User: How can a small helical binder grip a surface where greasy leucines and a tyrosine lie beside charged arginines? The target is a STAS/SEC14 domain-containing protein from Hymenobacter.

Target: MSTPTSALLLHNMAGQVIADPAGFLRLNWSTHARTFGETCAMFTTAAAALQRYGWERILVNQLSMRPFTPQEQQWISTVWLPYAVKESHYRFGAVVVASNLLTRLATSYITTSTPELPLRYRSFDREETAISWLLMQSS

Starting binder: FDEEDENLTEEERKEKLKRLKKQFKKEFEEAFEEFMKIEFGKYLSGKISFATFLAKLREFFQYHKTMYLHLLRLYSR

Predicted structure:
């Protein structure tokens, strides 16, 4: 039986959701302008995939990303994140971010607004270190 | 917040916060210039009302205030 390859689960203007055979999802955000609905589709696809595969890990690439809007930030923190942790068993998130401080603060703010959730989330400059960290985590 | 933070002394955290405040100011000013170019421009061209522009301006400032306070909380222990 061959080793599975990456699988593209969604591709829209916001980016891509990819299942990595190492046992985590990749959310790769694009440089393009996006709608609120396209952002929601990225996240809902990710939560469904975590549940389907029984996975706990997401690698988020924000290097080229336009910062989350206030509407997106509110929805992610109050709707999606509680759902993903509780229903899809999301536990470990690694975010690869550029040096843009507003983007890093927005991501950090989302995860610190839900302190009761058993979620470990960390920012990185490079994908390689983010993946290493992500794979070393265990519940 | 950042990987290095767990190894910083109190003095190093203060210096980092100073640098991040300067970076925040620069990024805020750039974001504000872009916001005004787009949204005030829409108002001047008749695409949105003044009331709509003011609502967007309030949201813009409230959002960035929230992010700045978050920055302060991250480094004020």
């Amino acid at each position: 039986m061959s080793t599975p390859t990456s699988a593209l689960l969604l591709h829209n203007m916001a980016g891509q959701v990819i299942a990595d055979p190492a046992g985590f999802l990749r959310l790769n955000w694009s440089t393009h302008a996006r709608t609120f609905g396209e952002t929601c589709a990225m996240f809902t696809t990710a939560a469904a995939a975590l549940q389907r595969y029984g996975w706990e890990r997401i690698l988020v690439n924000q290097l080229s990303m336009r910062p989350f809007t206030p509407q997106e930030q509110q929805w992610i923190s109050t709707v999606w994140l509680p759902y993903a942790v509780k229903e899809s068993h999301y536990r470990f998130g690694a975010v690869v971010v550029a040096s843009n401080l507003l983007t890093r603060l927005a991501t950090s703010y989302i995860t610190t607004s839900t302190p009761e959730l058993p979620l470990r989330y960390r920012s990185f400059d490079r994908e390689e270190t983010a993946i290493s960290w992500l794979l070393m985590q265990s519940s | 917040f950042d990987e290095e933070d767990e190894n910083l002394t109190e003095e190093e955290r203060k210096e980092k916060l100073k640098r991040l405040k300067k970076q925040f100011k620069k990024e805020f000013e750039e974001a504000f210039e872009e916001f005004m170019k787009i949204e005030f421009g829409k108002y001047l061209s008749g695409k949105i009302s003044f009331a709509t522009f003011l609502a967007k301006l309030r949201e813009f400032f409230q959002y960035h205030k929230t992010m700045y306070l978050h920055l302060l909380r991250l480094y004020s222990r």

Expert: It has to cover the nonpolar side chains while satisfying nearby polar groups. Here, binder helices 2 and 3 meet the target's helical Leu101, Leu102, Leu105 and Tyr109, while the binder's N-terminus lies by target Arg104 and Arg122. All structures and binding outcomes here are computed predictions, not measurements.

User: Each swap alters the baseline, the binder that leads so far. How does phenylalanine 24 to tyrosine affect the favourability of binding?

Expert: It is predicted to stay about level, so the baseline stands. Either ring, on helix 2, rests against target Leu101, Leu102 and Leu105, and the hydroxyl seems merely tolerated.

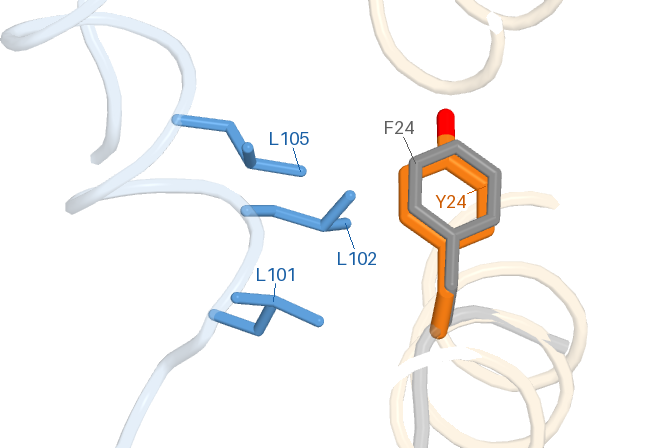
Phenylalanine 24 to tyrosine by target Leu101, Leu102 and Leu105, with the old side chain gray, the new orange and the target blue. The close-ups each come from a single predicted structure, whose polar contacts are dashed; a bond that most other predictions lack is treated as absent in the text.

User: True or false: leucine 20 to valine, methionine 67 to tyrosine and histidine 70 to arginine together weaken binding.

Expert: True, predicted binding is far weaker. In the baseline, Leu20 touches target Leu101, while Met67 and His70 on helix 3 cover target Leu105 and Tyr109. The variant has no reliable placement, so the cause cannot be traced.

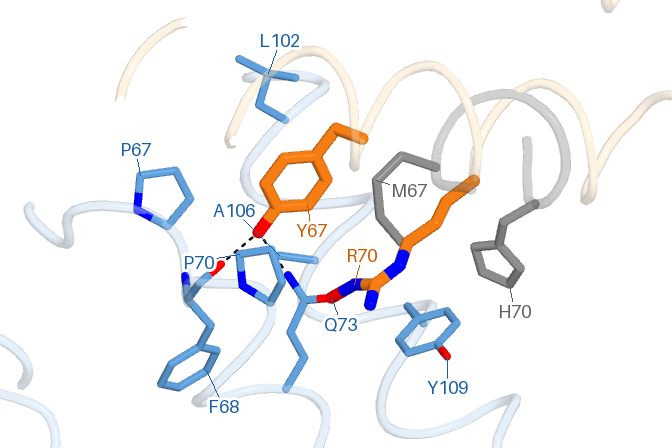
Methionine 67 to tyrosine and histidine 70 to arginine, with target Pro70, Gln73, Leu102, Ala106 and Tyr109.

User: Would histidine 70 to asparagine compromise the hold?

Expert: Yes, the modelled hold loosens. Histidine lies against target Leu105, Ser108, Tyr109 and Thr112, hydrogen bonding to Ser108 and the Tyr109 backbone. Asparagine keeps only Tyr109 packing and bonds to the Leu105 backbone instead, probably too small to replace the ring.

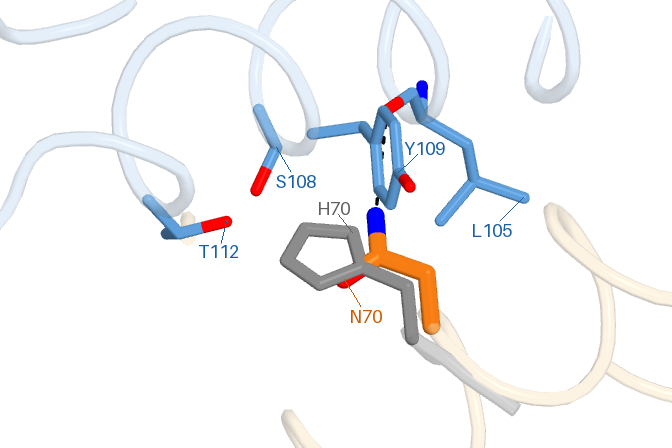
Histidine 70 to asparagine by target Leu105, Ser108, Tyr109 and Thr112.

User: What does phenylalanine 1 to glutamate do to binding?

Expert: Predicted binding improves, making this the baseline. The terminal ring lies on target Leu101, Arg104, Leu105 and Ser108, whereas glutamate only grazes Tyr121, Arg122 and Ser123. Lost packing does not explain a gain, though an acid may suit these arginine-rich surroundings.

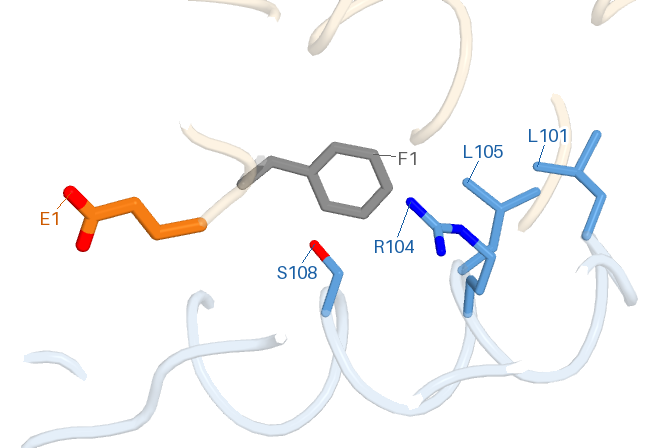
Phenylalanine 1 to glutamate, with target Leu101, Arg104, Leu105 and Ser108.

User: True or false: glutamine 23 to phenylalanine makes a weaker binder.

Expert: True, as predicted. Glutamine, on helix 2, touches target Leu101 and hydrogen bonds to the backbone of loop residue Ser99. Phenylalanine cannot make that bond and only brushes Leu101, while binder His70 loses packing against Ser108.

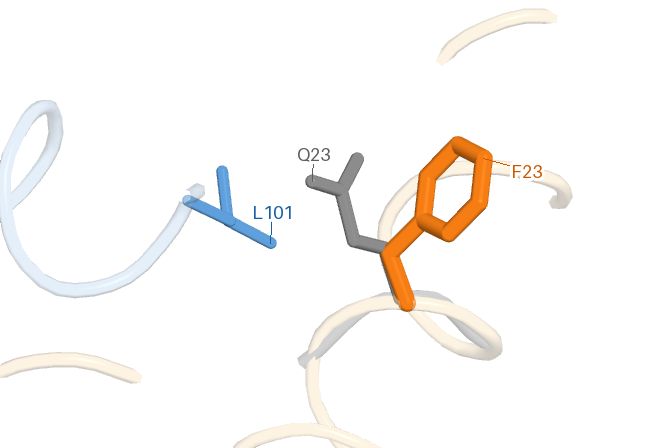
Glutamine 23 to phenylalanine near target Leu101, with the old binder laid onto the new pose.

User: Would tyrosine 63 to tryptophan loosen the grip?

Expert: Unlikely; the predicted grip is far tighter, and this becomes the baseline. Tyrosine, on helix 3, meets target Pro70 and Gln73. Tryptophan keeps Pro70, reaches Leu102 and Ala106, and hydrogen bonds to Gln73. Its broader ring plausibly bridges the two target helices, with the indole NH as a donor.

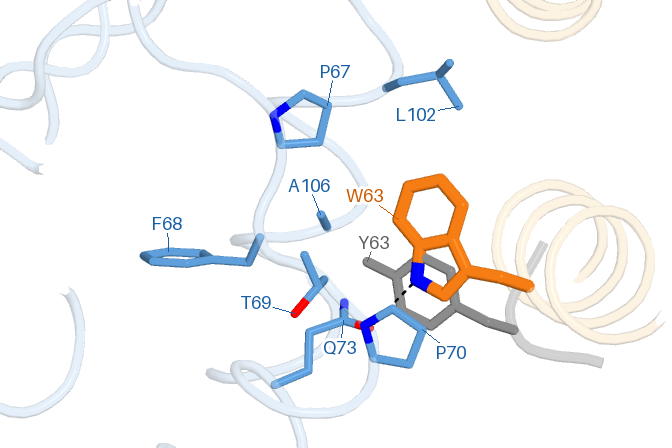
Tyrosine 63 to tryptophan among target Pro70, Gln73, Leu102 and Ala106.

User: How does binding respond to glutamate 3 to proline?

Expert: It is essentially unaffected in the prediction, and the baseline stays. On helix 1, glutamate's contact with target Arg122 gives way to a light touch on Arg122 and Ser123. Binder Glu34 gains a salt bridge to target Arg66, perhaps offset by Trp63 leaving Leu102 and His70 leaving Thr112.

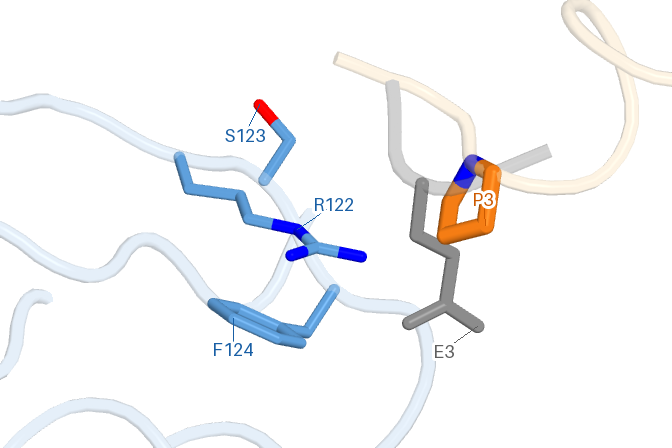
Glutamate 3 to proline beside target Arg122, Ser123 and Phe124.

User: True or false: aspartate 2 to glutamate, glutamate 6 to lysine and glutamate 27 to aspartate together impair binding.

Expert: True, by a large predicted margin. Position 2 loses its salt bridge to target Arg104, and position 6 its faint contact with Arg122. On helix 2, Glu27 hydrogen bonds to target Asn100 and the backbones of Leu101 and Leu102; the shorter aspartate keeps only the Leu101 bond. Lost reach may matter, but no swap is isolated.

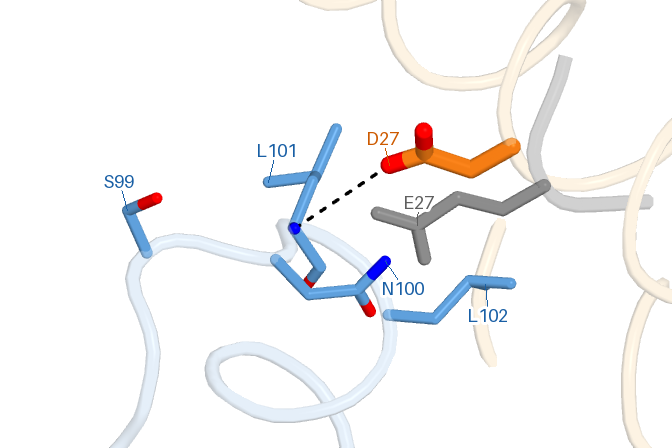
Glutamate 27 to aspartate by target Ser99, Asn100, Leu101 and Leu102.

User: Would glutamate 1 to tryptophan, aspartate 2 to threonine and glutamine 23 to tyrosine compromise the hold?

Expert: Unlikely; the computed hold is similar, leaving the baseline in place. Position 1 loses a backbone bond to target Ser123, position 2 its Arg104 salt bridge, and position 23 its Ser99 bond. In possible compensation, Thr2 meets target Val97 and Ser123, while binder Glu3 pairs with Arg122 and bonds to the Ser123 backbone.

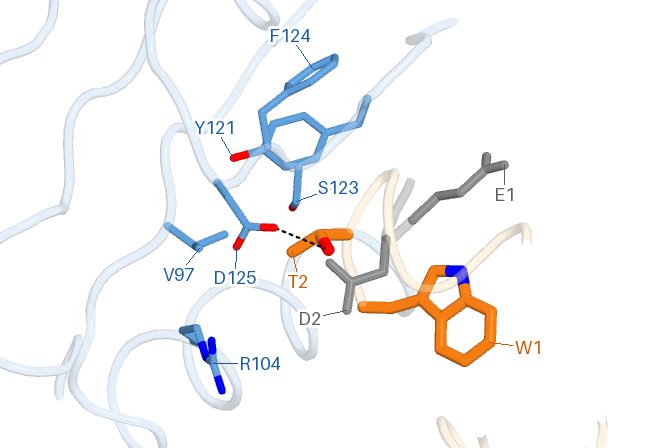
Glutamate 1 to tryptophan and aspartate 2 to threonine near target Val97, Arg104 and Ser123.

User: How does leucine 74 to serine affect affinity?

Expert: Predicted affinity falls sharply. Leucine, on helix 3, only skims target Leu105 and Ser108; serine makes no lasting contact, and binder His70 loses Thr112. These small changes hardly explain the drop, though leucine may stabilize the helix or shelter the interface edge.

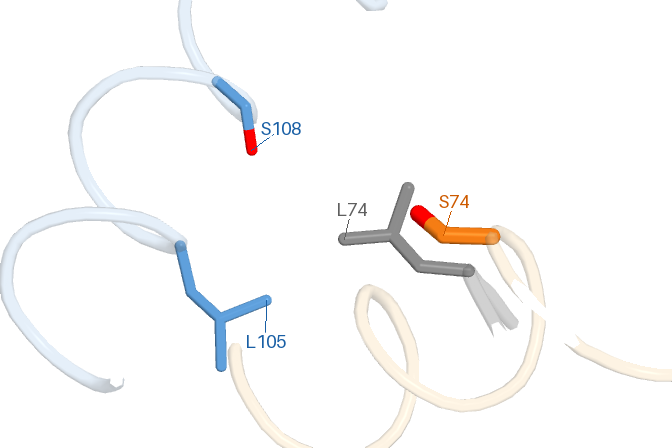
Leucine 74 to serine near target Leu105 and Ser108.

User: True or false: lysine 37 to glutamate weakens binding.

Expert: False; predicted binding is comparable, and the baseline is unchanged. Neither side chain at this helix 2 position keeps contact with the target, which probably explains the indifference to charge.

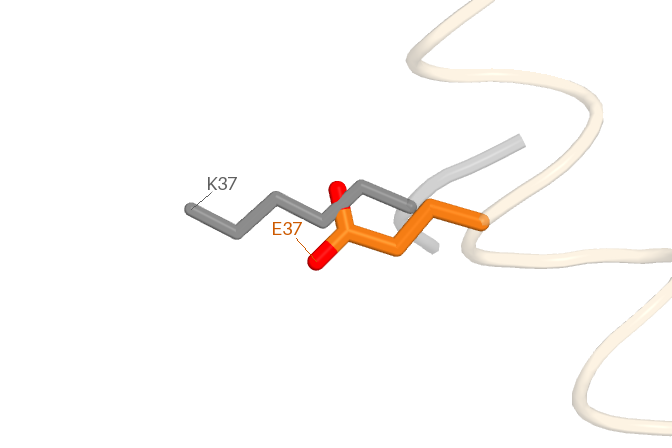
Lysine 37 to glutamate, with no target residue close enough to draw.

User: Would phenylalanine 28 to tyrosine undermine the hold?

Expert: Probably not; the modelled hold is much the same, so the baseline remains. Phenylalanine, on helix 2, has no persistent target contact. Tyrosine just reaches target Leu102, while binder Trp63 loses that contact.

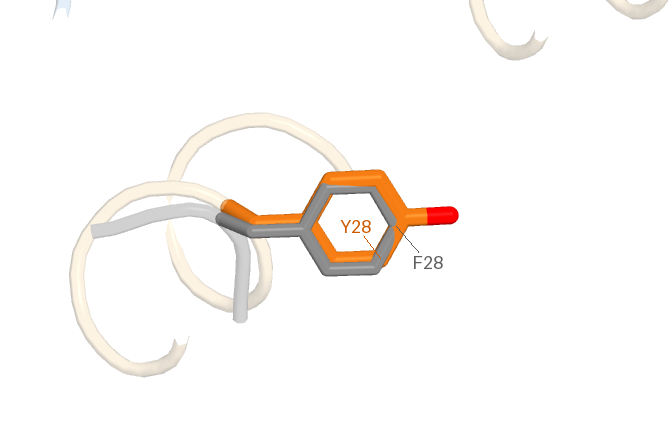
Phenylalanine 28 to tyrosine, with no target residue near enough to show.

User: What happens to binding with glutamate 3 to arginine?

Expert: The prediction hardly moves, and the baseline holds. Glutamate's contact with target Arg122 becomes a close approach of two positive charges. Water may screen the repulsion.

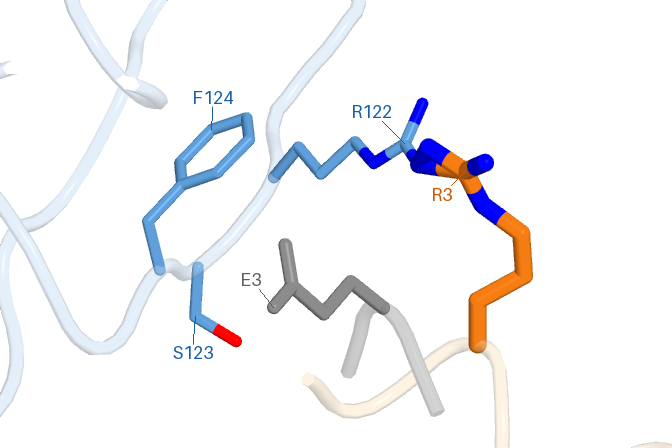
Glutamate 3 to arginine beside target Arg122, Ser123 and Phe124.

User: True or false: glutamate 1 to phenylalanine, glutamate 3 to proline and lysine 37 to glutamate together weaken binding.

Expert: False; predicted binding strengthens, and all three enter the baseline. Phe1 trades the backbone bond with target Ser123 for packing against Arg104 and Ser108, Pro3 shifts from Arg122 to Ser123, and Glu37 makes no stable contact. Binder Glu34 pairs with target Arg66, while Trp63 leaves Leu102. The swaps at 3 and 37 are neutral alone, and glutamate earlier beats phenylalanine at 1, so the gain seems to depend on context.

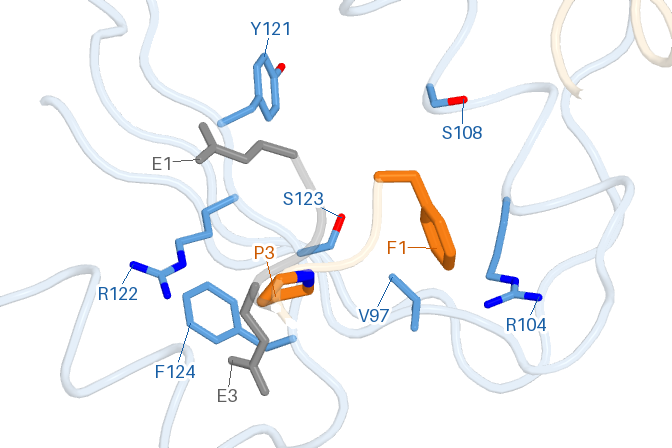
Glutamate 1 to phenylalanine and glutamate 3 to proline near target Arg104, Ser108, Arg122 and Ser123.

User: Would methionine 67 to phenylalanine compromise the hold?

Expert: Yes, a weaker hold is expected. Methionine fits against target Leu105, Ala106 and Tyr109; phenylalanine exchanges Tyr109 for Gln73. Despite some new contacts, binder Trp63 loses its Gln73 bond and Ala106 packing, and His70 loses its Leu105 packing. The rigid ring probably displaces its neighbours.

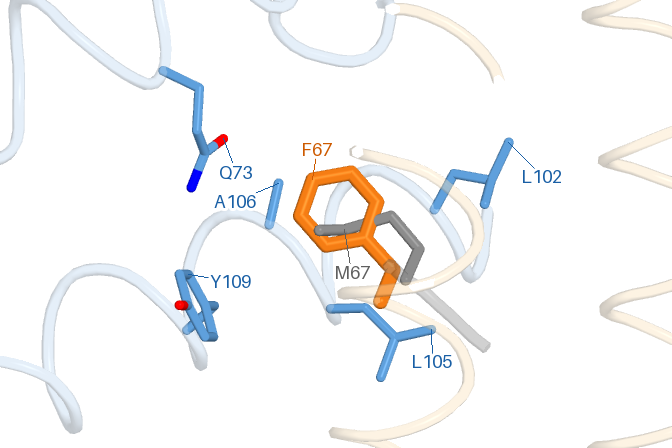
Methionine 67 to phenylalanine among target Gln73, Leu105, Ala106 and Tyr109.

User: How do aspartate 2 to tyrosine, leucine 20 to tyrosine and tryptophan 63 to leucine affect binding together?

Expert: It becomes less favourable in the prediction. Tyr2 replaces the salt bridge to target Arg104 with a hydrogen bond and packing, and Tyr20 still touches Leu101. Leu63 meets Pro70 and Gln73 but lacks the Gln73 bond and Ala106 contact. Binder Gln23 and Glu27 also lose their bonds to Ser99 and Asn100. Losing tryptophan is a plausible but unproven cause.

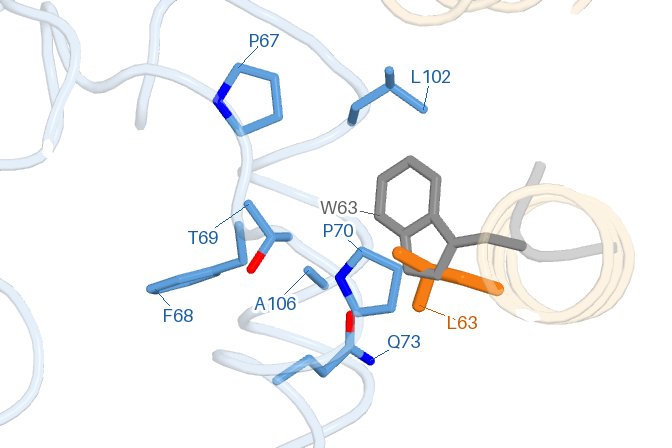
Tryptophan 63 to leucine among target Pro70, Gln73, Leu102 and Ala106.

User: True or false: leucine 71 to tyrosine reduces affinity.

Expert: True; predicted affinity is far lower. Both side chains sit against target Leu105 from helix 3, so the contacts offer no explanation. Tyrosine may be too bulky or polar here.

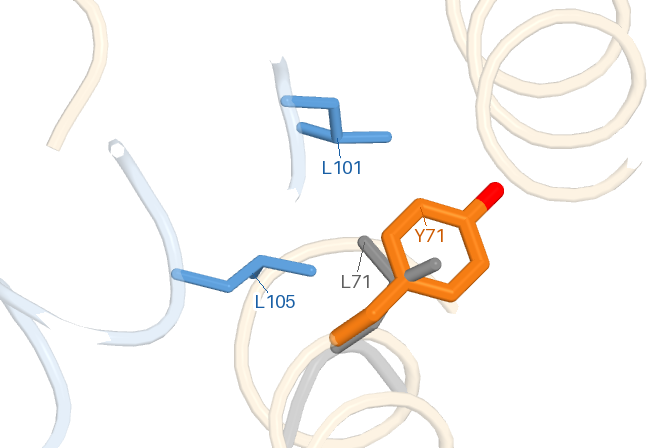
Leucine 71 to tyrosine by target Leu101 and Leu105.

User: Which design leads overall, and what does this target want?

Expert: The leader carries glutamate 3 to proline, lysine 37 to glutamate and tyrosine 63 to tryptophan, and is predicted to bind far better than the start.

Final binder: FDPEDENLTEEERKEKLKRLKKQFKKEFEEAFEEFMEIEFGKYLSGKISFATFLAKLREFFQWHKTMYLHLLRLYSR

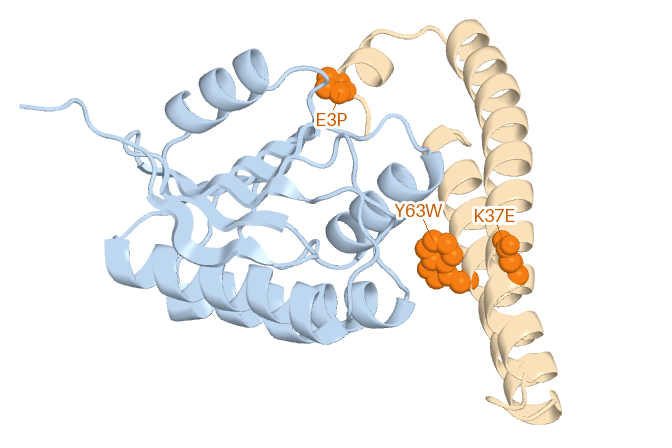
The final complex, target pale blue and binder pale orange, with changed side chains as orange spheres.

The predictions favor a closely fitted nonpolar cover over target Leu101, Leu102, Leu105 and Tyr109: an aromatic ring at binder position 24, flexible methionine at 67, and leucines at 71 and 74. Tryptophan at 63, reaching target Pro70 and Ala106 and bonding to Gln73, gives the clearest gain.

Around that core, they favor hydrogen bonds from binder His70 to target Ser108 and Tyr109, from Gln23 to Ser99, and probably from Glu27 to Asn100 and the following backbone, although that position is never changed alone. Binder positions 3, 28 and 37 tolerate the swaps tried, while position 1 depends on context. The swaps to avoid are phenylalanine at 23 or 67, tyrosine at 71, and small polar side chains at 70 or 74.